Student: The target is a polymerase beta nucleotidyltransferase domain-containing protein from the Patescibacteria group, possibly just one domain of it.

Its sequence is: MLDEKTINEIKKIIFKYVDGQKDKVFIFGSRATGDGRKFSDVDIGIKSTRELKGEILINIKDACEESNIPYNIDIVDFSNVSKEFSNLALKKIIKLN

The starting antibody Fv is: VH: EVQLVQSGAEVKKPGASVKVSCKASGYTFTDHYMHWVRQAPGQGLEWMGRINPSSGNTNYAQKFQGRVTMTRDTSISTAYMELSRLRSDDTAVYYCARTRGTYWGQGTLVTVSS VL: QSVLTQPPSVSEAPRQRVTISCSGSSSNIERSWVHWYQQLPGKAPKLLIYYDDERQAGVSDRFSGSKSGTSASLAISGLQSEDEADYYCAAKDLSTGERVFGGGTKLTVL

Modelled complex:
């Protein structure tokens, strides 16, 4: 389970690169369902009306890797995933905005 | 075009200090962390530390804690690494590298006394 | 005495496939992204693979990365003479907060 300080640090980094007013950002996968191991990756989904440039996603991952966040952060652009993947992943999420 | 251009080779005596510069161009200097990595002759790569150019905050490898200082001057987009109390096993090529090593400087040979 | 262990050398014939291993621990490879670098003689390192298995722009699809547990691998298919180089893996070690490199692997194409 992620503590609030870690979640706030993740939000601070992500919203430097994406628009908190237009883009939907959320935690999904094992961290959202409660099945995650103590040190498993944190899966972040971004759903935007535009296709995000790959540079943006890499810059977010780089910033997270350089931070004090003690987890690998994986970023998925939900405008670019299959409908089957999206339907499964969105069944349980933790909204970040 | 992103470039990292380092200062020239240096020859130092044991006990001295060296300060290597790394001038960045082709991107916004404060948007990306700068790492310093060294390589002794015939040896592998060794991470020394990194600096956030925006804040100046640093993280140093424990091996170099107390001897290394990483700084930057944002007005000229330049990062610096200073290593003090040099000894012969500090002879190495010193590299700056942006973030995860997407771009590397050309390297700076520092030779500590014969 | 690297935190990450690589074989010191590997060799294989042209057009064949080689793998270079990188062994670490639960505090680094298992929980942190692995990056791979190529260093040609006399040159600065060059990023090949980042975030375990992503190829850097301009890197041939003959190069691929993978990770299982505490071990990572770089695979090079269709070996060419220009692939002769030293190869390094790297990861963050979460117990220290430091980036760590493997000891490097010298690839020879016979």
């Amino acid at each position: 389970m992620l503590d609030e300080k870690t979640i706030n640090e993740i939000k601070k980094i992500i919203f430097k690169y994406v628009d908190g007013q237009k883009d939907k950002v959320f935690i999904f996968g094992s961290r959202a369902t409660g099945d995650g191991r103590k040190f498993s990756d944190v899966d972040i989904g971004i759903k935007s009306t535009r296709e995000l440039k790959g540079e943006i996603l890499i810059n977010i991952k780089d910033a997270c890797e350089e931070s004090n966040i003690p987890y690998n952060i994986d970023i998925v652009d939900f405008s670019n995933v299959s409908k089957e993947f999206s339907n499964l992943a969105l069944k349980k999420i933790i909204k970040l905005n | 075009e992103v470039q990292l251009v380092q200062s020239g080779a240096e020859v130092k005596k044991p006990g001295a200090s060296v300060k290597v510069s790394c001038k960045a161009s082709g991107y916004t200097f404060t948007d990306h962390y700068m790492h310093w990595v060294r390589q002794a002759p015939g040896q592998g790569l060794e991470w020394m530390g990194r600096i956030n150019p925006s804040s100046g905050n640093t993280n140093y490898a424990q091996k170099f804690q107390g001897r290394v200082t990483m700084t930057r001057d944002t007005s000229i987009s330049t990062a610096y690494m200073e290593l003090s109390r040099l000894r012969s096993d500090d002879t190495a090529v010193y590299y700056c590298a942006r973030t995860r090593g997407t771009y590397w400087g050309q390297g700076t040979l520092v030779t500590v006394s014969s | 005495q690297s935190v990450l262990t690589q074989p010191p050398s590997v060799s294989e014939a042209p057009r064949q496939r080689v793998t270079i291993s990188c062994s670490g621990s639960s505090s680094n490879i298992e929980r942190s992204w692995v990056h791979w670098y190529q260093q040609l003689p006399g040159k600065a390192p060059k990023l090949l693979i980042y975030y375990d298995d992503e190829r850097q722009a301009g890197v041939s699809d003959r190069f691929s990365g993978s990770k299982s547990g505490t071990s990572a691998s770089l695979a090079i298919s269709g070996l060419q003479s220009e692939d002769e180089a030293d190869y390094y893996c790297a990861a963050k070690d979460l117990s220290t907060g430091e980036r760590v490199f493997g000891g490097g692997t010298k690839l020879t194409v016979l």

Where is the site?

Tutor: It centres on a helical stretch carrying K61 and the acidic D62, E65 and E66, and the following loop from S67 to N72. Target residues have no prefix, H: and L: mark the heavy and light chains, and numbering is sequential along each chain. All structures and effects here are computed, not measured experimentally.

Student: In CDR-L2, L:Y51 packs against K61 and hydrogen-bonds to D62. What does L:Y51->E do?

Tutor: Predicted affinity decreases sharply, and no reliable pose emerges. Glutamate probably sacrifices the ring's packing while bringing negative charge to an acidic helix.

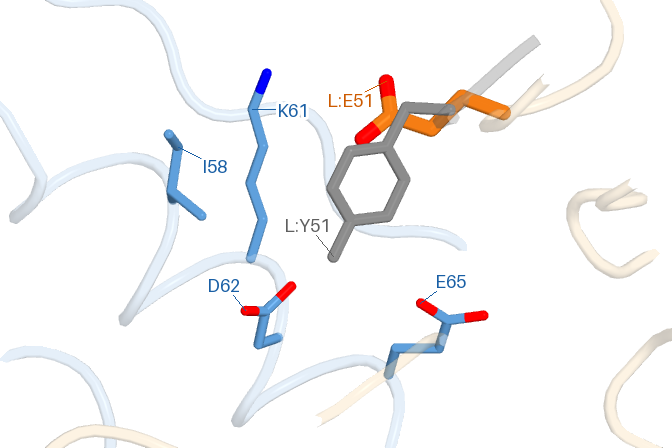
L:Y51->E near I58, K61, D62 and E65, with the old side chain gray, the new one orange and target residues blue. Here and below, any dashes link polar atoms that lie close in one sampled model; the text goes by what most predictions agree on, which may be fewer bonds.

Student: L:L94, in CDR-L3, rests on P70. What about L:L94->Y?

Tutor: This is predicted to strengthen binding, and the variant becomes the parent sequence, the base for further substitutions. Tyrosine also rests on P70, and its flat ring may cover the proline better.

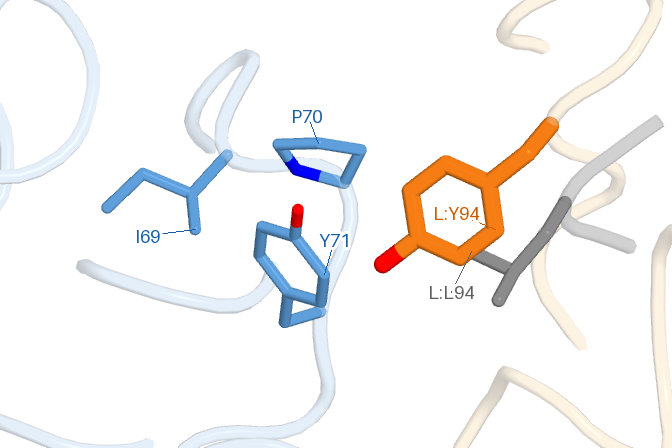
L:L94->Y beside I69, P70 and Y71.

Student: H:Y33 in CDR-H1 lies against E66. And H:Y33->F?

Tutor: Predicted affinity is essentially unchanged, so the parent sequence stays. Phenylalanine keeps that packing, suggesting the hydroxyl adds little.

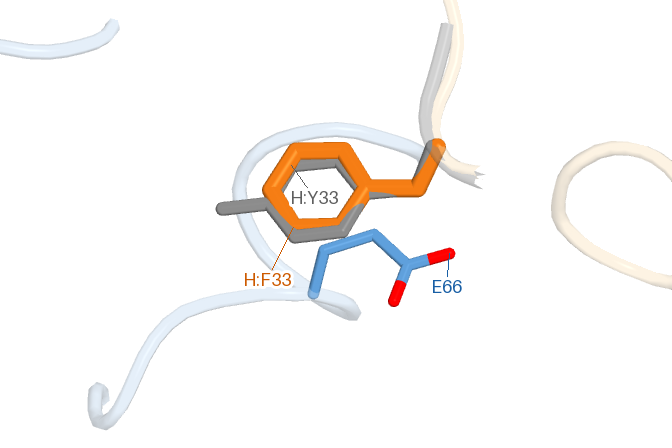
H:Y33->F beside E66.

Student: Suppose H:H35->R, L:Y51->N and L:K92->S come together. H:H35 hydrogen-bonds to E66, L:Y51 meets K61 and D62, and L:K92 bonds to the backbone of E65 and S67.

Tutor: The combination is predicted to weaken binding greatly, with no dependable pose. Asparagine and serine may be too short to preserve the old contacts, but no single substitution can be blamed.

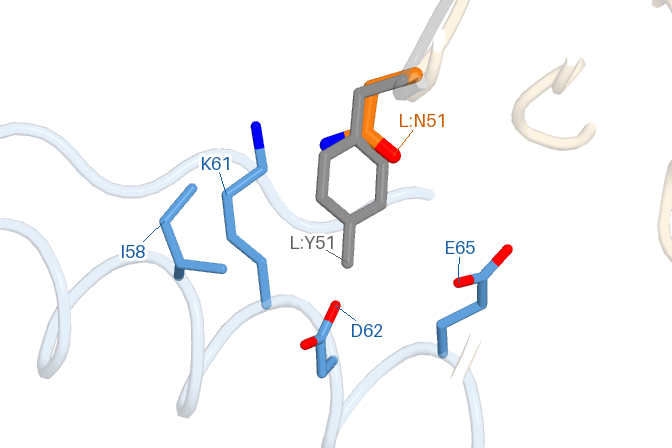
L:Y51->N overlaid on the parent's pose, near I58, K61, D62 and E65.

Student: What about H:T99->F, L:S32->T and L:Y94->M? H:T99 grazes D62 and E66, L:S32 grazes N72, and L:Y94 sits on P70.

Tutor: Predicted affinity decreases, and the variant is dropped. H:F99 packs against D62, E65 and E66, while the light-chain replacements keep similar contacts. L:R99 gains a bond to the E65 backbone, but L:H35 loses its bond to E65. Crowding the acids with a nonpolar ring, or giving up tyrosine, could be responsible.

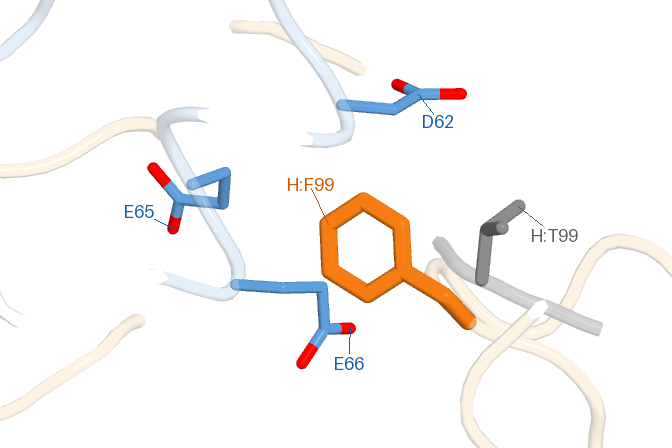
H:T99->F among D62, E65 and E66.

Student: Take H:Y33->N, L:Y50->E and L:K92->H. The old residues pack on E66, brush I58 and bond to the E65 and S67 backbone, respectively.

Tutor: A large decrease in affinity is predicted, and placement is uncertain. Histidine may lack lysine's reach, and the added negative charge may be unwelcome, though these effects aren't separated.

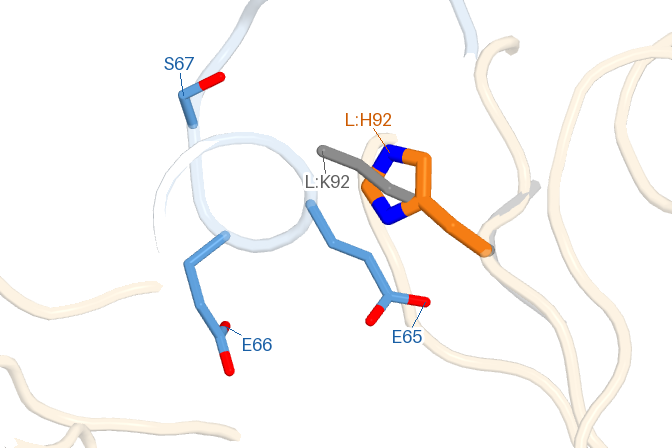
L:K92->H overlaid on the parent's pose, near E65, E66 and S67.

Student: How about L:E30->R, L:H35->Q and L:K92->Q? L:E30 has no lasting contact, framework residue L:H35 bonds to E65, and L:K92 holds the backbone there.

Tutor: These are predicted to weaken binding severely, again without a trustworthy pose. Changing both of those partners of E65 is a plausible cause.

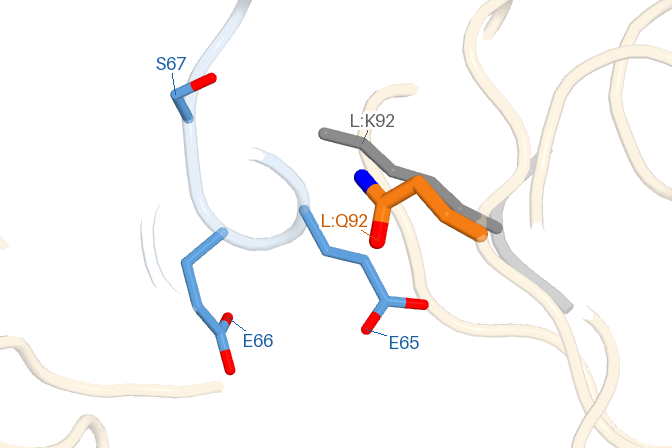
L:K92->Q overlaid on the parent's pose, near E65, E66 and S67.

Student: H:R50 in CDR-H2 salt-bridges to E66 and bonds to its backbone, L:Y50 brushes I58, and L:Y51 meets K61 and D62. What of H:R50->L, L:Y50->P and L:Y51->T?

Tutor: Predicted affinity decreases steeply, and the complex can't be placed confidently. Leucine cannot form a salt bridge, proline may distort CDR-L2, and threonine lacks the ring, so any could contribute.

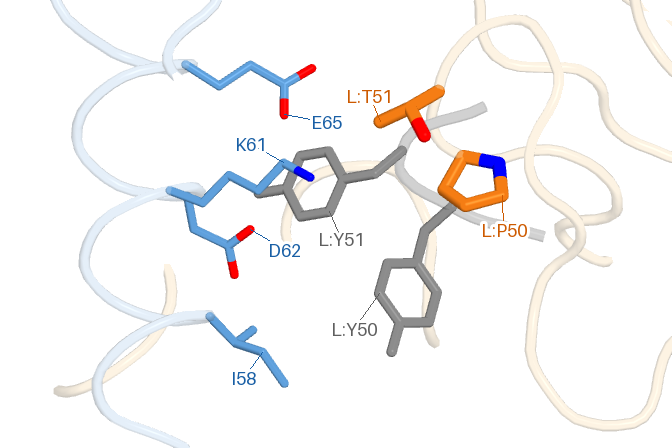
L:Y51->T and L:Y50->P near I58, K61, D62 and E65.

Student: Consider L:S32->G, L:E54->Q and L:G97->L. L:S32 grazes N72, and the others make no steady contact.

Tutor: Together they are predicted to strengthen binding, and all enter the parent sequence. L:L97 packs against N68, while L:G32 still grazes N72 and L:Q54 stays clear. H:N59 gains a bond to N68, H:H35 packs on E66, and L:W33 packs on K61, although H:R50 loses its salt bridge and L:W33 its backbone bond to N72. Fuller coverage of N68 or one less negative charge may help, but neither is isolated.

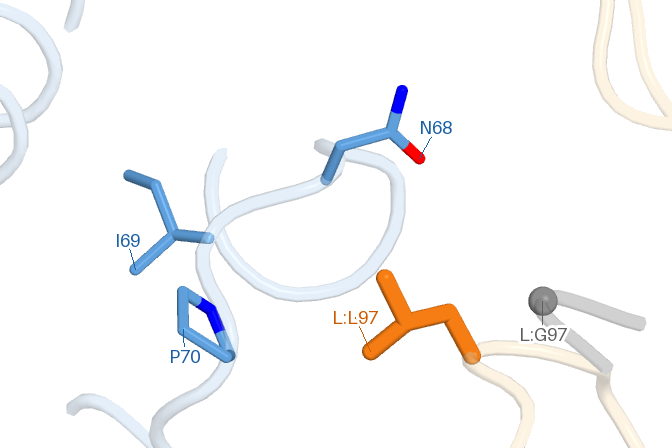
L:G97->L near N68, I69 and P70.

Student: In CDR-H3, H:R100 forms a salt bridge with D62. What happens with H:R100->Y?

Tutor: Predicted affinity decreases greatly, so arginine stays. Tyrosine packs against and hydrogen-bonds to D62, and its backbone bonds to E66. Neighbours rearrange: L:R99 gains a salt bridge to E66, while the bonds from H:N59 to N68 and L:Y94 to N72 disappear. Neutral contacts apparently cannot replace the charge pairing at D62.

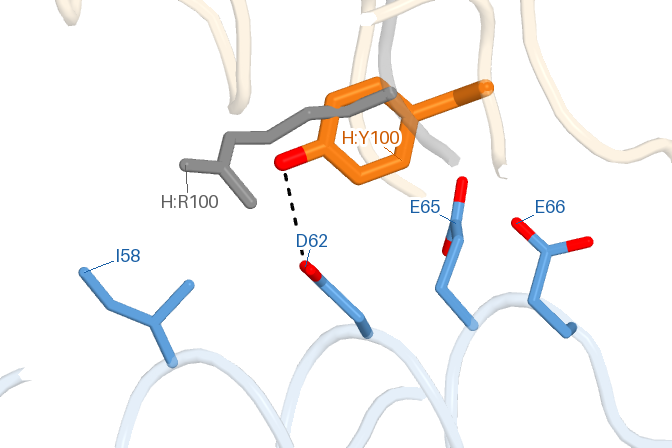
H:R100->Y near I58, D62, E65 and E66.

Student: And H:R50->Y, L:G32->S and L:Y94->F? H:R50 holds E66, L:G32 grazes N72, and L:Y94 now spans P70, Y71 and N72, hydrogen-bonding to N72.

Tutor: This variant is predicted to weaken binding substantially. H:Y50 keeps the bond to the E66 backbone but not the packing, L:S32 grazes N72, and L:F94 retains only P70. H:N59 also releases N68. Losing arginine's charge or tyrosine's hydroxyl may each matter.

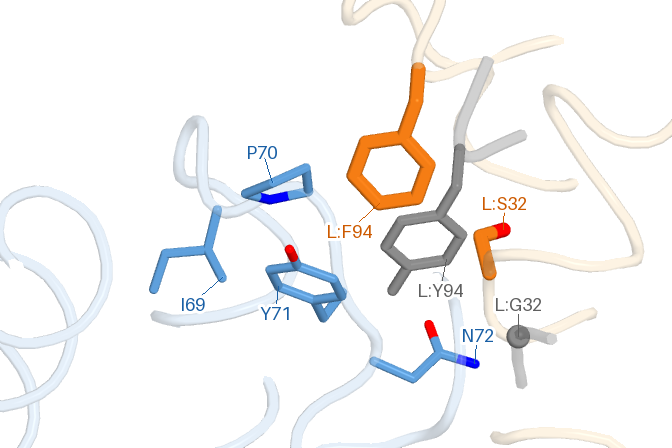
L:Y94->F and L:G32->S near I69, P70, Y71 and N72.

Student: What about H:T99->A, L:Y51->N and L:Y94->N? H:T99 skims D62 and E66, L:Y51 now covers I58, K61 and E65 while bonding to D62, and L:Y94 lines the target loop.

Tutor: Predicted affinity decreases drastically, leaving no credible pose. Removing the rings probably costs packing on both helix and loop.

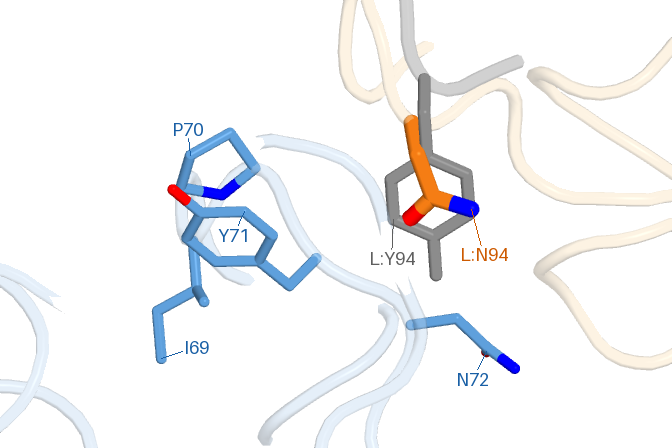
L:Y94->N overlaid on the parent's pose, near I69, P70, Y71 and N72.

Student: Back at H:Y33, which lies against E66, what does H:Y33->T do?

Tutor: Predicted affinity holds about level, and the parent sequence is retained. Threonine packs on E66 and adds a hydrogen bond, which perhaps offsets its smaller surface.

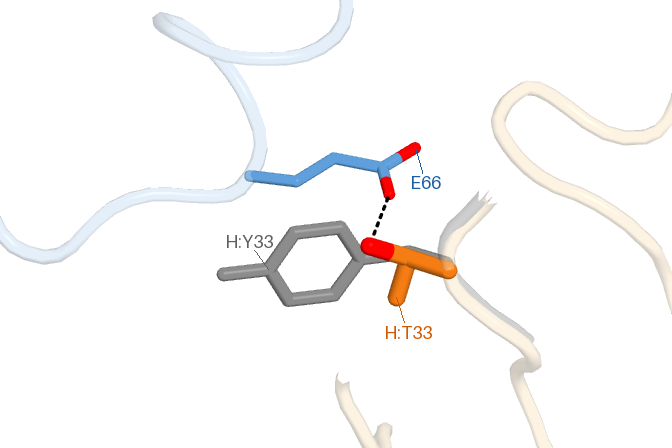
H:Y33->T beside E66.

Student: L:D52 in CDR-L2 has no steady target contact. How does L:D52->N fare?

Tutor: No real change in binding is predicted, and it isn't adopted. Asparagine also stays clear of the target, so this charge seems unimportant.

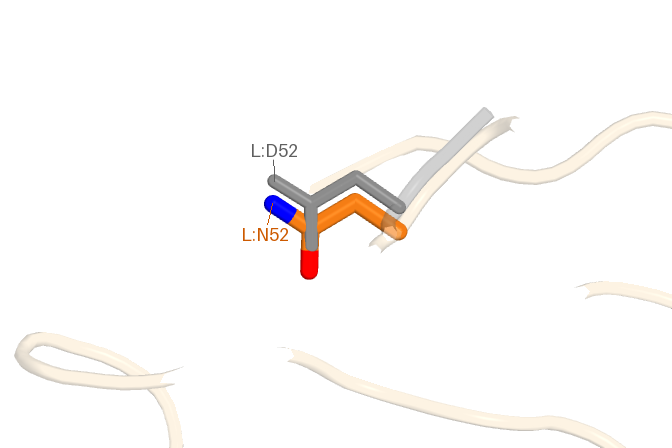
L:D52->N, with no target residue close enough to draw.

Student: Suppose H:H32->K, H:Y33->T and H:N57->D are combined. H:H32 just reaches the target's N59, H:Y33 packs on E66, and H:N57 makes no lasting contact.

Tutor: Predicted affinity increases, and this becomes the parent sequence. H:K32 hydrogen-bonds to the target's N59, H:T33 bonds to and packs on E66, and H:D57 stays clear. H:R100 adds packing on D62, and L:Y51 a bond to the K61 backbone. Threonine alone was neutral, so lysine's reach and charge are a plausible explanation, though H:D57 or a joint effect cannot be excluded.

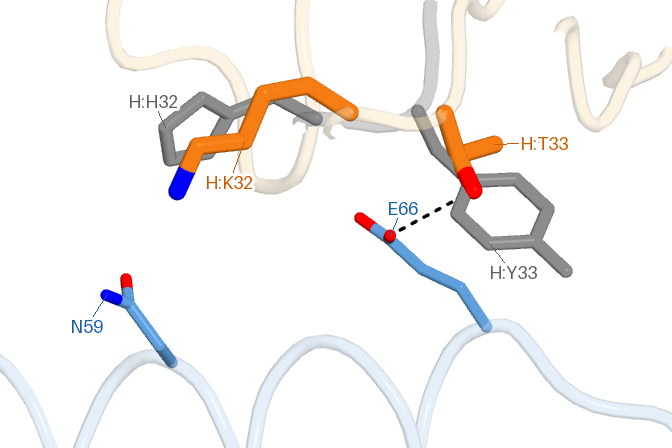
H:Y33->T and H:H32->K near the target's N59 and E66.

Student: What of H:H35->R, L:Y51->L and L:Y94->R? H:H35 holds E66, L:Y51 contacts I58, K61, D62 and E65, and L:Y94 covers P70 through N72.

Tutor: They are predicted to weaken binding greatly. The pose shifts, and although H:R35 salt-bridges to E66, L:L51 only brushes I58 and L:R94 packs only on N72. H:K32 and H:T33 lose their contacts too. The new charge pair seemingly cannot make up for these losses.

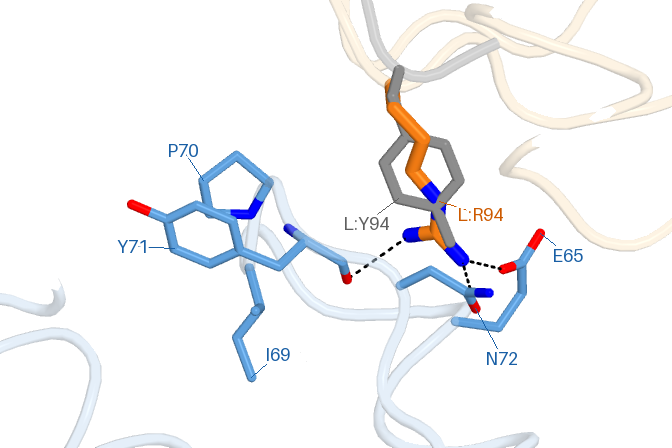
L:Y94->R near E65, I69, P70, Y71 and N72.

Student: Which design is best overall?

Tutor: The one carrying H:H32->K, H:Y33->T, H:N57->D, L:S32->G, L:E54->Q, L:L94->Y and L:G97->L. Its modelled interface is confident, and its predicted affinity is far above the start's.

Its sequence is: VH: EVQLVQSGAEVKKPGASVKVSCKASGYTFTDKTMHWVRQAPGQGLEWMGRINPSSGDTNYAQKFQGRVTMTRDTSISTAYMELSRLRSDDTAVYYCARTRGTYWGQGTLVTVSS VL: QSVLTQPPSVSEAPRQRVTISCSGSSSNIERGWVHWYQQLPGKAPKLLIYYDDQRQAGVSDRFSGSKSGTSASLAISGLQSEDEADYYCAAKDYSTLERVFGGGTKLTVL

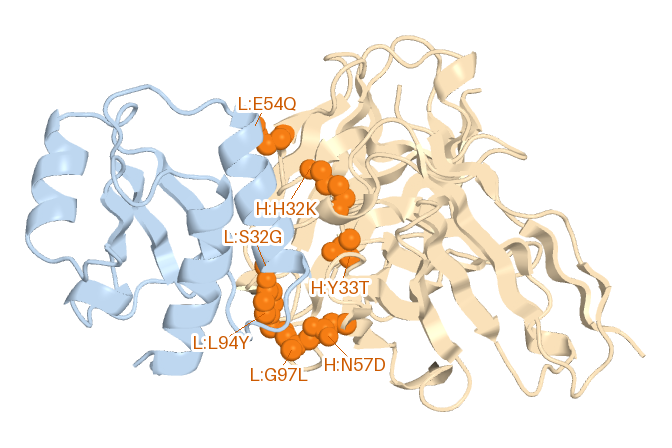
The whole final complex, with the target pale blue, the binder pale orange and side chains that differ from the start as orange spheres.

Student: So what does this target want from a binder?

Tutor: The predictions favor positive charges and hydrogen-bond donors facing the acidic helix, with tyrosines on both helix and loop. The clearest evidence, from single substitutions, supports H:R100 pairing with D62, L:Y51 packing on K61 while bonding to D62, and L:Y94 covering P70.

H:H35 and H:R50 at E66, L:H35 at E65, and long, positive L:K92 at the E65 and S67 backbone also look worth keeping, though they were changed only in groups. H:K32 at the target's N59 and hydrophobic L:L97 at N68 are likewise favored only in combination. L:R31 and L:W33 contribute modelled contacts but are untested.

Position H:33 accepts tyrosine, phenylalanine or threonine, and L:52 accepts aspartate or asparagine. The predictions argue against an acid at L:51, losing the charge at H:100, giving up either key tyrosine, and, more tentatively, a bulky ring at H:99.